# Shaping a nanobody against thioredoxin

A phenylalanine in a surface loop, flanked by a glycine and a nearby proline, marks this site on thioredoxin from Eubacterium. Beside it lie helices bearing isoleucines and acidic side chains. The binder is a nanobody, numbered sequentially along its chain, as is the target. However plausible they seem, all structures and binding effects here are computed, not measured.

Target sequence: MVKKIKNNDFSEVEASKIAIVNFSVTGNESCQIMEQIINETADEYAGKVDFYRANIAINQESPKKYDVENIPAVTMFINGEKIATRTGFQPKEIIEAWIESKL

Starting nanobody: QVQLVESGGGLVQAGGSLRLSCAASGRTINIVAMGWFRQAPGKEREFVAVVFWSDGSTDYAHSVKGRFTISRDNAKNTVYLQMNSLKPEDTAVYYCAVFDRTSSGKVKSYWGQGTQVTVSS

Predicted starting complex, target first:
């Protein structure tokens, strides 16, 4: 289950042991495909990793706060702290390997 | 099953150029995108460039934007990466990938074996 972030509200992300946030924009093909990949990955990691999506049009402050310069971007948080961001197209196998390296 | 064949890697001096190619073959597939990824020793595999099949649009990693150009030949299911102004930090194994949409609508990836690019200073 991928939860929607609104109004830059990262309180659930900050409370999560391991969270992944997909920063995206509506109407961008790369972002659309990334959302599909994130949805599939979230199903596989239910109960282990919390997944969120943040449309930057309605979350305009958080890209600046977390240094997200390019969209799409996938940011990992551990115990509420940003670990790293991966920008551009990130296929499922790469996201899975990244998650597994932190479990 | 889909088979990917990369070529064009090698040793080049900094500032030089290389052109990588990758041909996808095998069963008929519904290609969504093809792209290039790279992995340097001790690093995780990272995105380099992608071209989308629907409209030919492209996307690039920030570190290669303006230096690398991805292109495609739809008739041959082939993608190319023109790499200009190469830097030592571009040294990596470069992997081609094809992203196929299954009948269920999911995106499945297939990967090549990789081709080594080494940029000497």
């Amino acid at each position: 289950m991928v939860k929607k972030i609104k109004n830059n509200d990262f309180s659930e992300v900050e409370a999560s042991k391991i969270a992944i946030v997909n920063f995206s924009v509506t109407g961008n093909e790369s972002c659309q495909i990334m959302e599909q990949i994130i949805n599939e990955t979230a199903d596989e990691y239910a109960g282990k990793v919390d997944f969120y999506r943040a449309n930057i049009a309605i979350n305009q402050e958080s890209p600046k706060k977390y240094d997200v310069e390019n969209i799409p971007a996938v940011t990992m948080f551990i115990n509420g702290e940003k670990i790293a961001t991966r920008t551009g197209f990130q296929p499922k196998e790469i996201i899975e390997a990244w998650i597994e390296s932190k479990l | 099953q889909v088979q990917l064949v990369e070529s064009g890697g090698g040793l080049v001096q900094a500032g030089g150029s290389l052109r990588l190619s990758c041909a996808a073959s095998g069963r008929t597939i519904n290609i969504v995108a093809m792209g290039w990824f790279r992995q340097a020793p001790g690093k995780e595999r990272e995105f380099v460039a992608v071209v989308f099949w629907s409209d030919g649009s492209t996307d690039y990693a920030h570190s290669v934007k303006g230096r690398f150009t991805i292109s495609r030949d739809n008739a041959k299911n082939t993608v190319y990466l023109q790499m200009n102004s190469l830097k030592p930090e571009d040294t990596a194994v470069y992997y081609c990938a094809v992203f196929d949409r299954t009948s269920s609508g999911k995106v499945k990836s297939y990967w090549g074996q990789g081709t080594q690019v080494t940029v000497s200073s």

Every substitution is in the nanobody. Each mutant is made from the running best, initially the starting design, and compared with it.

## 1. V107A and S109E

Q: In CDR3, V107 hydrogen-bonds through its backbone to target E40, and S109 bonds to target E93. What do V107A and S109E do?

A: The predicted effect is negative, and the starting design stays. The mutant has no reliable modelled placement, so contacts cannot explain the result.

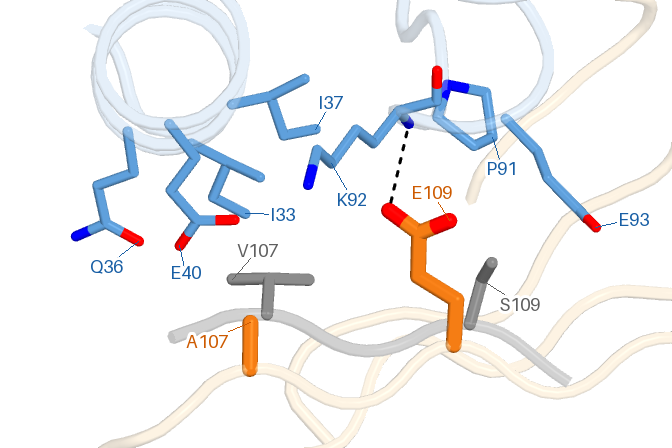
V107A and S109E near target I37, E40 and E93, with old side chains gray, new ones orange and target residues blue. These views use one predicted model apiece and draw its polar contacts as dashes; the discussion ignores those that don't recur across predictions.

## 2. K106Y and V107R

Q: K106 rests against target E40, which V107's backbone also bonds. How do K106Y and V107R fare?

A: The pair is predicted to be damaging and is dropped. Again the binding geometry is too uncertain to reveal a cause.

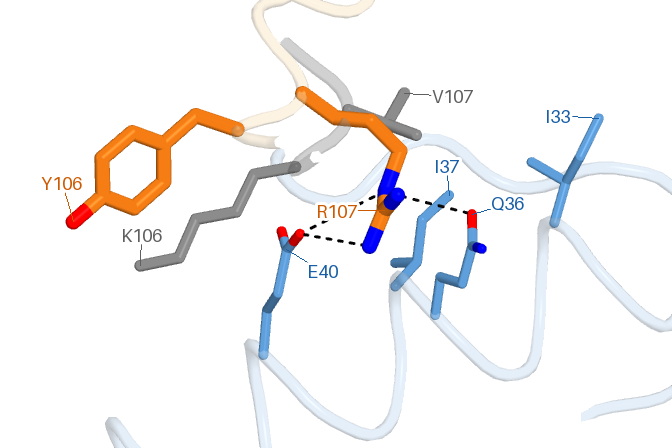
K106Y and V107R beside target I33, Q36, I37 and E40.

## 3. V50I and V107L

Q: V50 in CDR2 touches target F89, while V107 holds target E40 by its backbone. What follows from V50I and V107L?

A: A predicted gain makes this the running best. I50 still meets F89, and L107 keeps the backbone bond while reaching target Q36 and I37. Framework W111 gains a hydrogen bond to target E93. Larger aliphatic groups probably cover these nonpolar surfaces better, though neither substitution is tested alone.

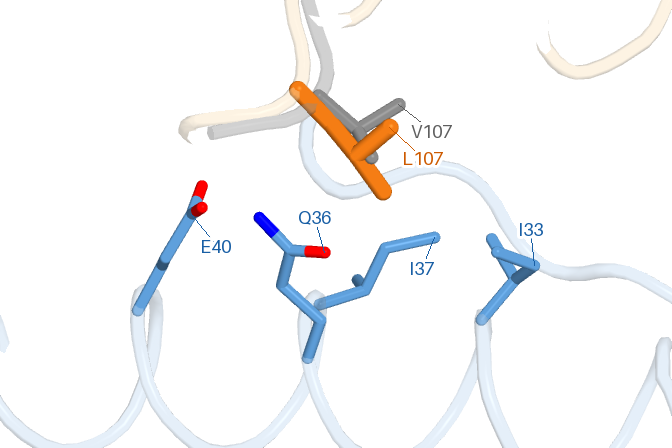
V107L with target I33, Q36, I37 and E40.

## 4. S54F and K106L

Q: S54 hydrogen-bonds to target E29, and K106 now only grazes target Q36 and E40. What about S54F and K106L?

A: They are expected to reduce affinity and are discarded. F54 finds no lasting partner, L106 leans on E40, and W111 loses its bond to target E93. Nonpolar groups may be poor company for these glutamates.

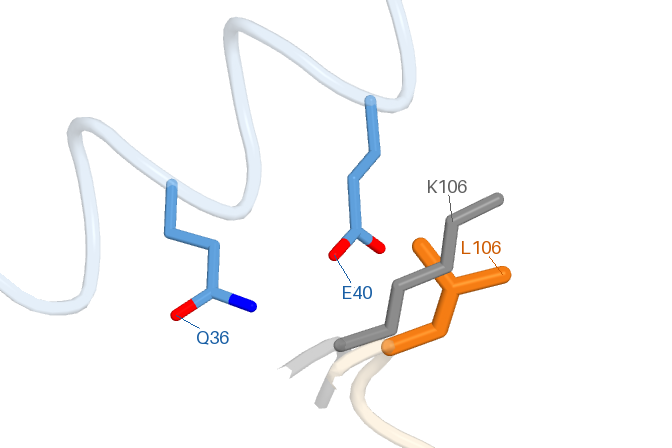
K106L next to target Q36 and E40.

## 5. D55S and K106R

Q: D55 sits near the similarly charged target E29, and K106 brushes target Q36 and E40. How do D55S and K106R compare?

A: The predicted effect is positive, and both join the running best. S55 and S57 hydrogen-bond to E29 in place of S54, and D59 bonds to target S30. R106 lies along E40 and forms a salt bridge with target E44, despite the positive target K92 nearby. Relieved repulsion and the new charge pair may both contribute.

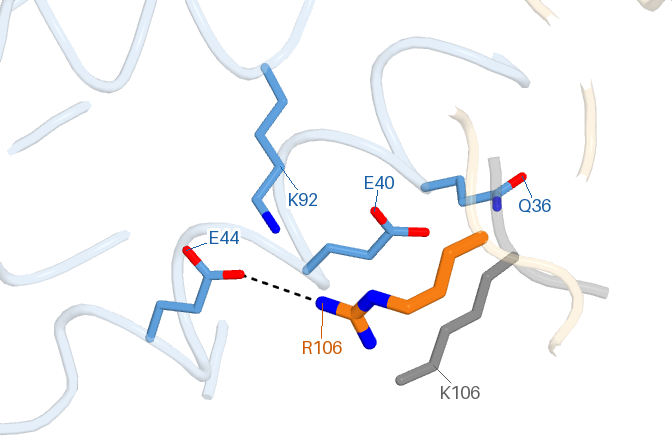
K106R among target Q36, E40, E44 and K92.

## 6. F52H and R106Y

Q: F52 lies against target E29 and S30, while R106 contacts target E40 and pairs with target E44. What happens with F52H and R106Y?

A: The predicted loss is large, so neither is kept. H52 retains its neighbours, touches target I33 and hydrogen-bonds to S30. Y106 meets E40 but cannot form the salt bridge. That missing charge, or the more polar ring at 52, could be responsible.

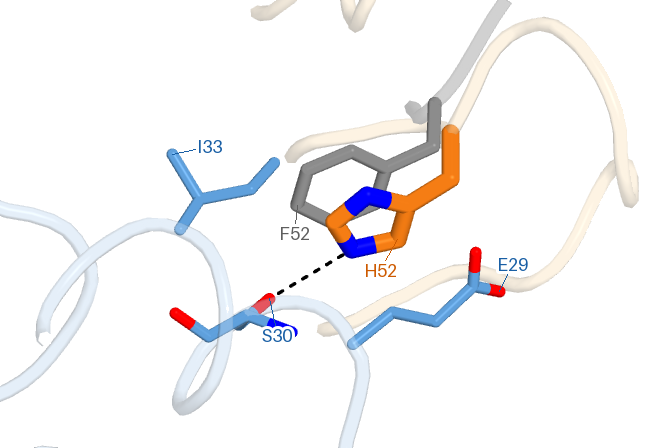
F52H facing target E29, S30 and I33.

## 7. S57L

Q: S57 offers a hydrogen bond to target E29. What does S57L change?

A: It is predicted to be damaging and is set aside. Leucine cannot make that bond and scarcely reaches E29. Farther away, R106 loses its salt bridge and W111 leaves target E93. The small hydroxyl may help seat the whole nanobody.

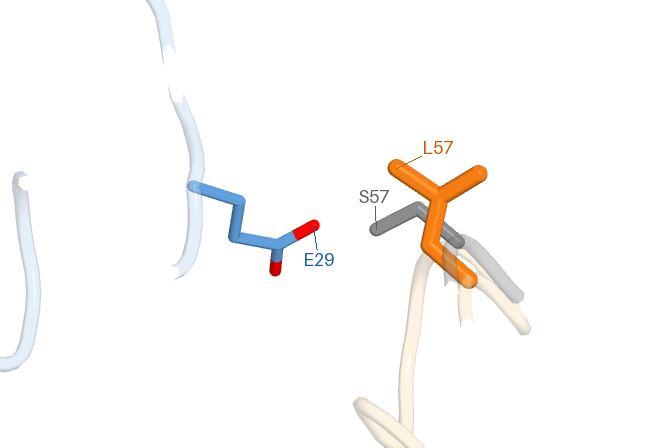
S57L near target E29.

## 8. R106A and L107E

Q: R106 engages target E40 and E44, and L107 rests on target I37. Where do R106A and L107E lead?

A: They are expected to reduce affinity sharply and go no further. Both new residues make only glancing contact. The salt bridge disappears, as do V32's contact with target I33 and G105's backbone bond to target Q36. Removing a positive charge and adding a negative one probably suits this acidic, partly nonpolar helix badly.

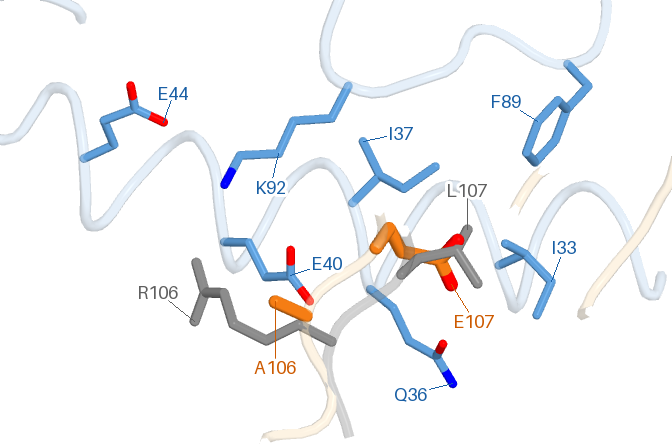
R106A and L107E opposite target I37, E40, E44 and K92.

## 9. I50V and S57R

Q: I50 touches target F89, and S57 bonds to target E29. What comes of I50V and S57R?

A: The predicted effect is negative, leaving the running best unchanged. V50 still meets F89 and R57 forms a salt bridge with E29, but W111 parts from target E93. The charge pair apparently cannot offset a smaller residue at 50, a bulkier one at 57, or both.

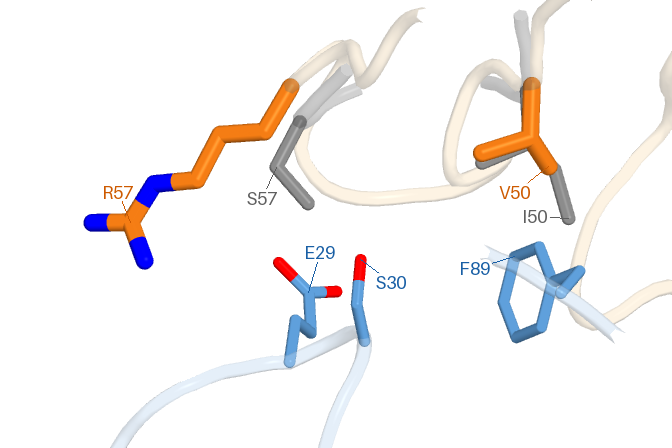
I50V and S57R with target E29, S30 and F89.

## 10. F52Q and L107V

Q: F52 adjoins target E29 and S30, and L107 adjoins target I37. How does the design respond to F52Q and L107V?

A: A large predicted loss rules the pair out. No dependable bound arrangement emerges to explain it, although both substitutions remove nonpolar surface.

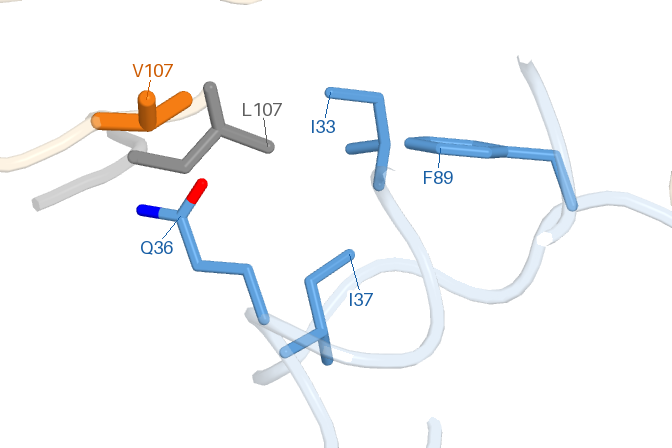
L107V, overlaid on the earlier design's pose, with target I33, Q36, I37 and F89.

## 11. V32I and S55N

Q: V32 in CDR1 contacts target I33, and S55 hydrogen-bonds to target E29. What is the effect of V32I and S55N?

A: The mutant is predicted to be damaging and is not retained. Both contacts survive and S54 also bonds to E29, yet W111 loses touch with target E93. Local contacts explain little, though extra bulk might shift the fit.

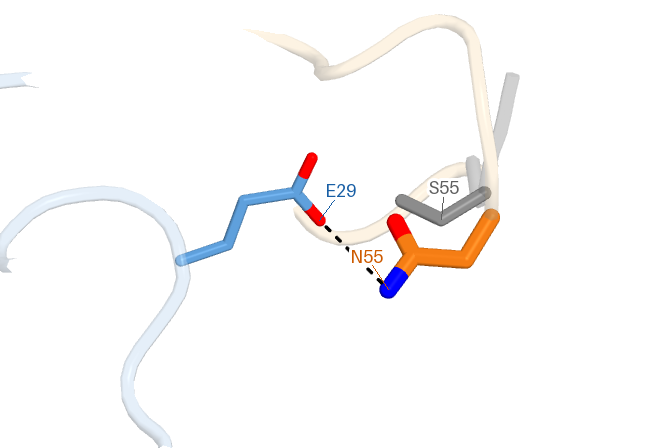
S55N beside target E29.

## 12. F99V

Q: F99 in CDR3 lies against target F89 and P91. What does F99V bring?

A: It is expected to enhance affinity and enters the running best. V99 touches only F89, but the nanobody's F37 and F52 now reach that ring too, and L107's backbone bonds to target K92. The smaller side chain probably lets its neighbours close in, outweighing W111's lost contact with target E93.

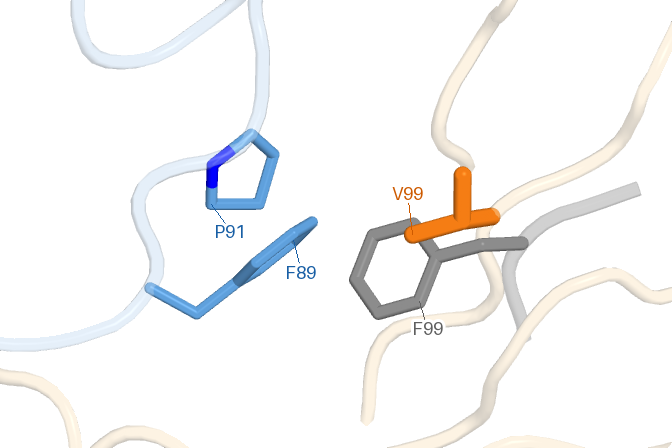
F99V with target F89 and P91.

## 13. A33S

Q: The nanobody's A33 has no persistent target contact. How does A33S fare?

A: It is predicted to be tolerated, with no clear change, and is not adopted. Serine only skims target F89, and its hydroxyl seems to find no partner.

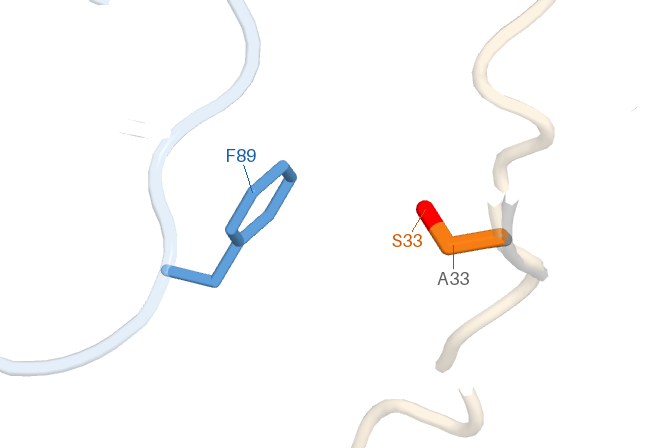
A33S near target F89.

## 14. T102L and S104T

Q: Neither T102 nor S104 in CDR3 touches the target consistently. What do T102L and S104T do?

A: The predicted effect is neutral, and the running best stands. The new side chains also stay clear of the target, which likely explains why.

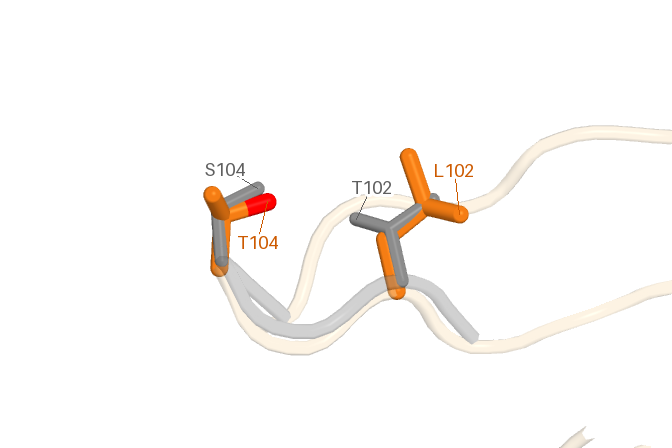
T102L and S104T, with no target residue close enough to draw.

## 15. F52M and S55F

Q: F52 now spans target E29, S30, I33 and F89, while S55 bonds to E29. What follows from F52M and S55F?

A: The result is a predicted loss, and both are dropped. M52 misses I33, and F55 touches E29 without hydrogen bonding. In the framework, F37 leaves target F89 and R45 loses its backbone bond to target R86. Either the flat ring at 52 or the hydroxyl at 55 may be hard to replace.

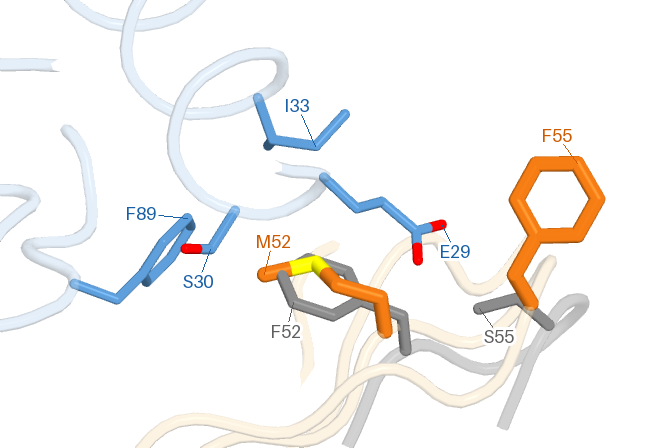
F52M and S55F around target E29, S30, I33 and F89.

## 16. G105A and S109D

Q: G105's backbone bonds to target Q36, and S109 bonds to target E93 through backbone and side chain. How do G105A and S109D turn out?

A: The pair is predicted to be advantageous and becomes the running best. A105 keeps its bond. D109 nestles against target P91, K92 and E93, hydrogen-bonding to the backbone of the latter two, and W111 regains its bond to E93.

Aspartate probably caps the exposed amides at this helix's start, despite E93's like charge. The longer glutamate of mutant 1 may lack that geometry. Alanine could also stiffen the loop, so credit remains uncertain.

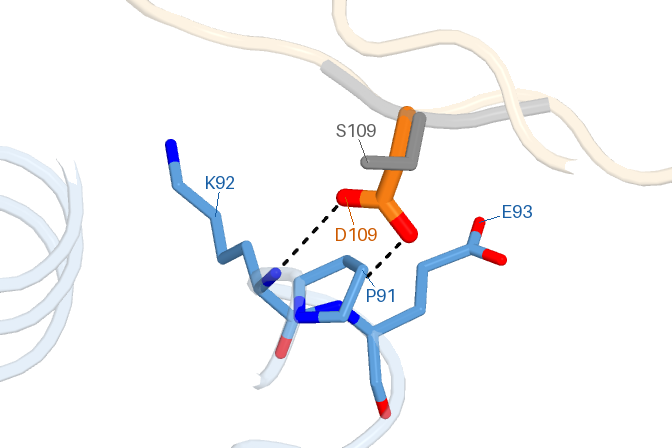
S109D against target P91, K92 and E93.

## 17. V32Y

Q: V32 rests against target I33. What happens with V32Y?

A: It is expected to reduce affinity greatly and is rejected. Y32 still touches I33, which V99 now also reaches, but F52 loses target F89. The large ring probably crowds its neighbours out of position.

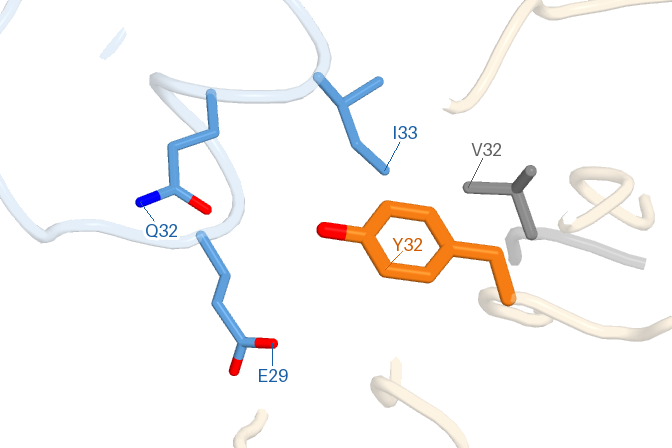
V32Y with target E29, Q32 and I33.

## What this target wants

Mutant 16 is the overall best, carrying V50I, D55S, F99V, G105A, K106R, V107L and S109D. It has a confidently modelled interface and a large predicted gain over the start.

Final nanobody: QVQLVESGGGLVQAGGSLRLSCAASGRTINIVAMGWFRQAPGKEREFVAIVFWSSGSTDYAHSVKGRFTISRDNAKNTVYLQMNSLKPEDTAVYYCAVVDRTSSARLKDYWGQGTQVTVSS

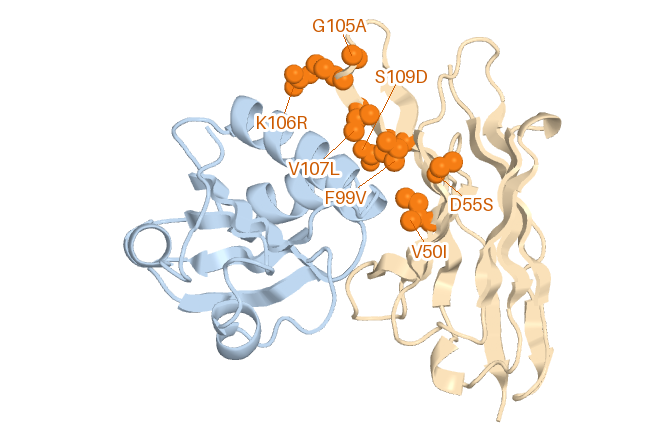
The final complex, with the target pale blue, the nanobody pale orange and side chains that differ from the start as orange spheres.

The predictions favor a close nonpolar fit around target F89, supplied by the nanobody's F37, F47, I50, F52 and V99. Valine beats phenylalanine at 99. Target I33 suits a compact V32 alongside F52, and target I37 suits leucine at 107. In the framework, W111 covers target P91 and I94, while the nanobody's E44 pairs with target R86.

At the polar edges, they favor small hydrogen-bonding groups: serines at 55 and 57 for target E29, D59 for target S30, and aspartate at 109 for the backbone of target K92 and E93. Arginine is preferred at 106 beside target E40, although its salt bridge to target E44 is absent from the final model. Several of these preferences rest on paired substitutions.

The predictions argue against bulk at 32, 55 and 57, replacing the phenylalanine at 52, uncharged residues at 106, and shorter or charged ones at 107. An added hydrogen bond or salt bridge seems worthwhile only when the surrounding fit survives.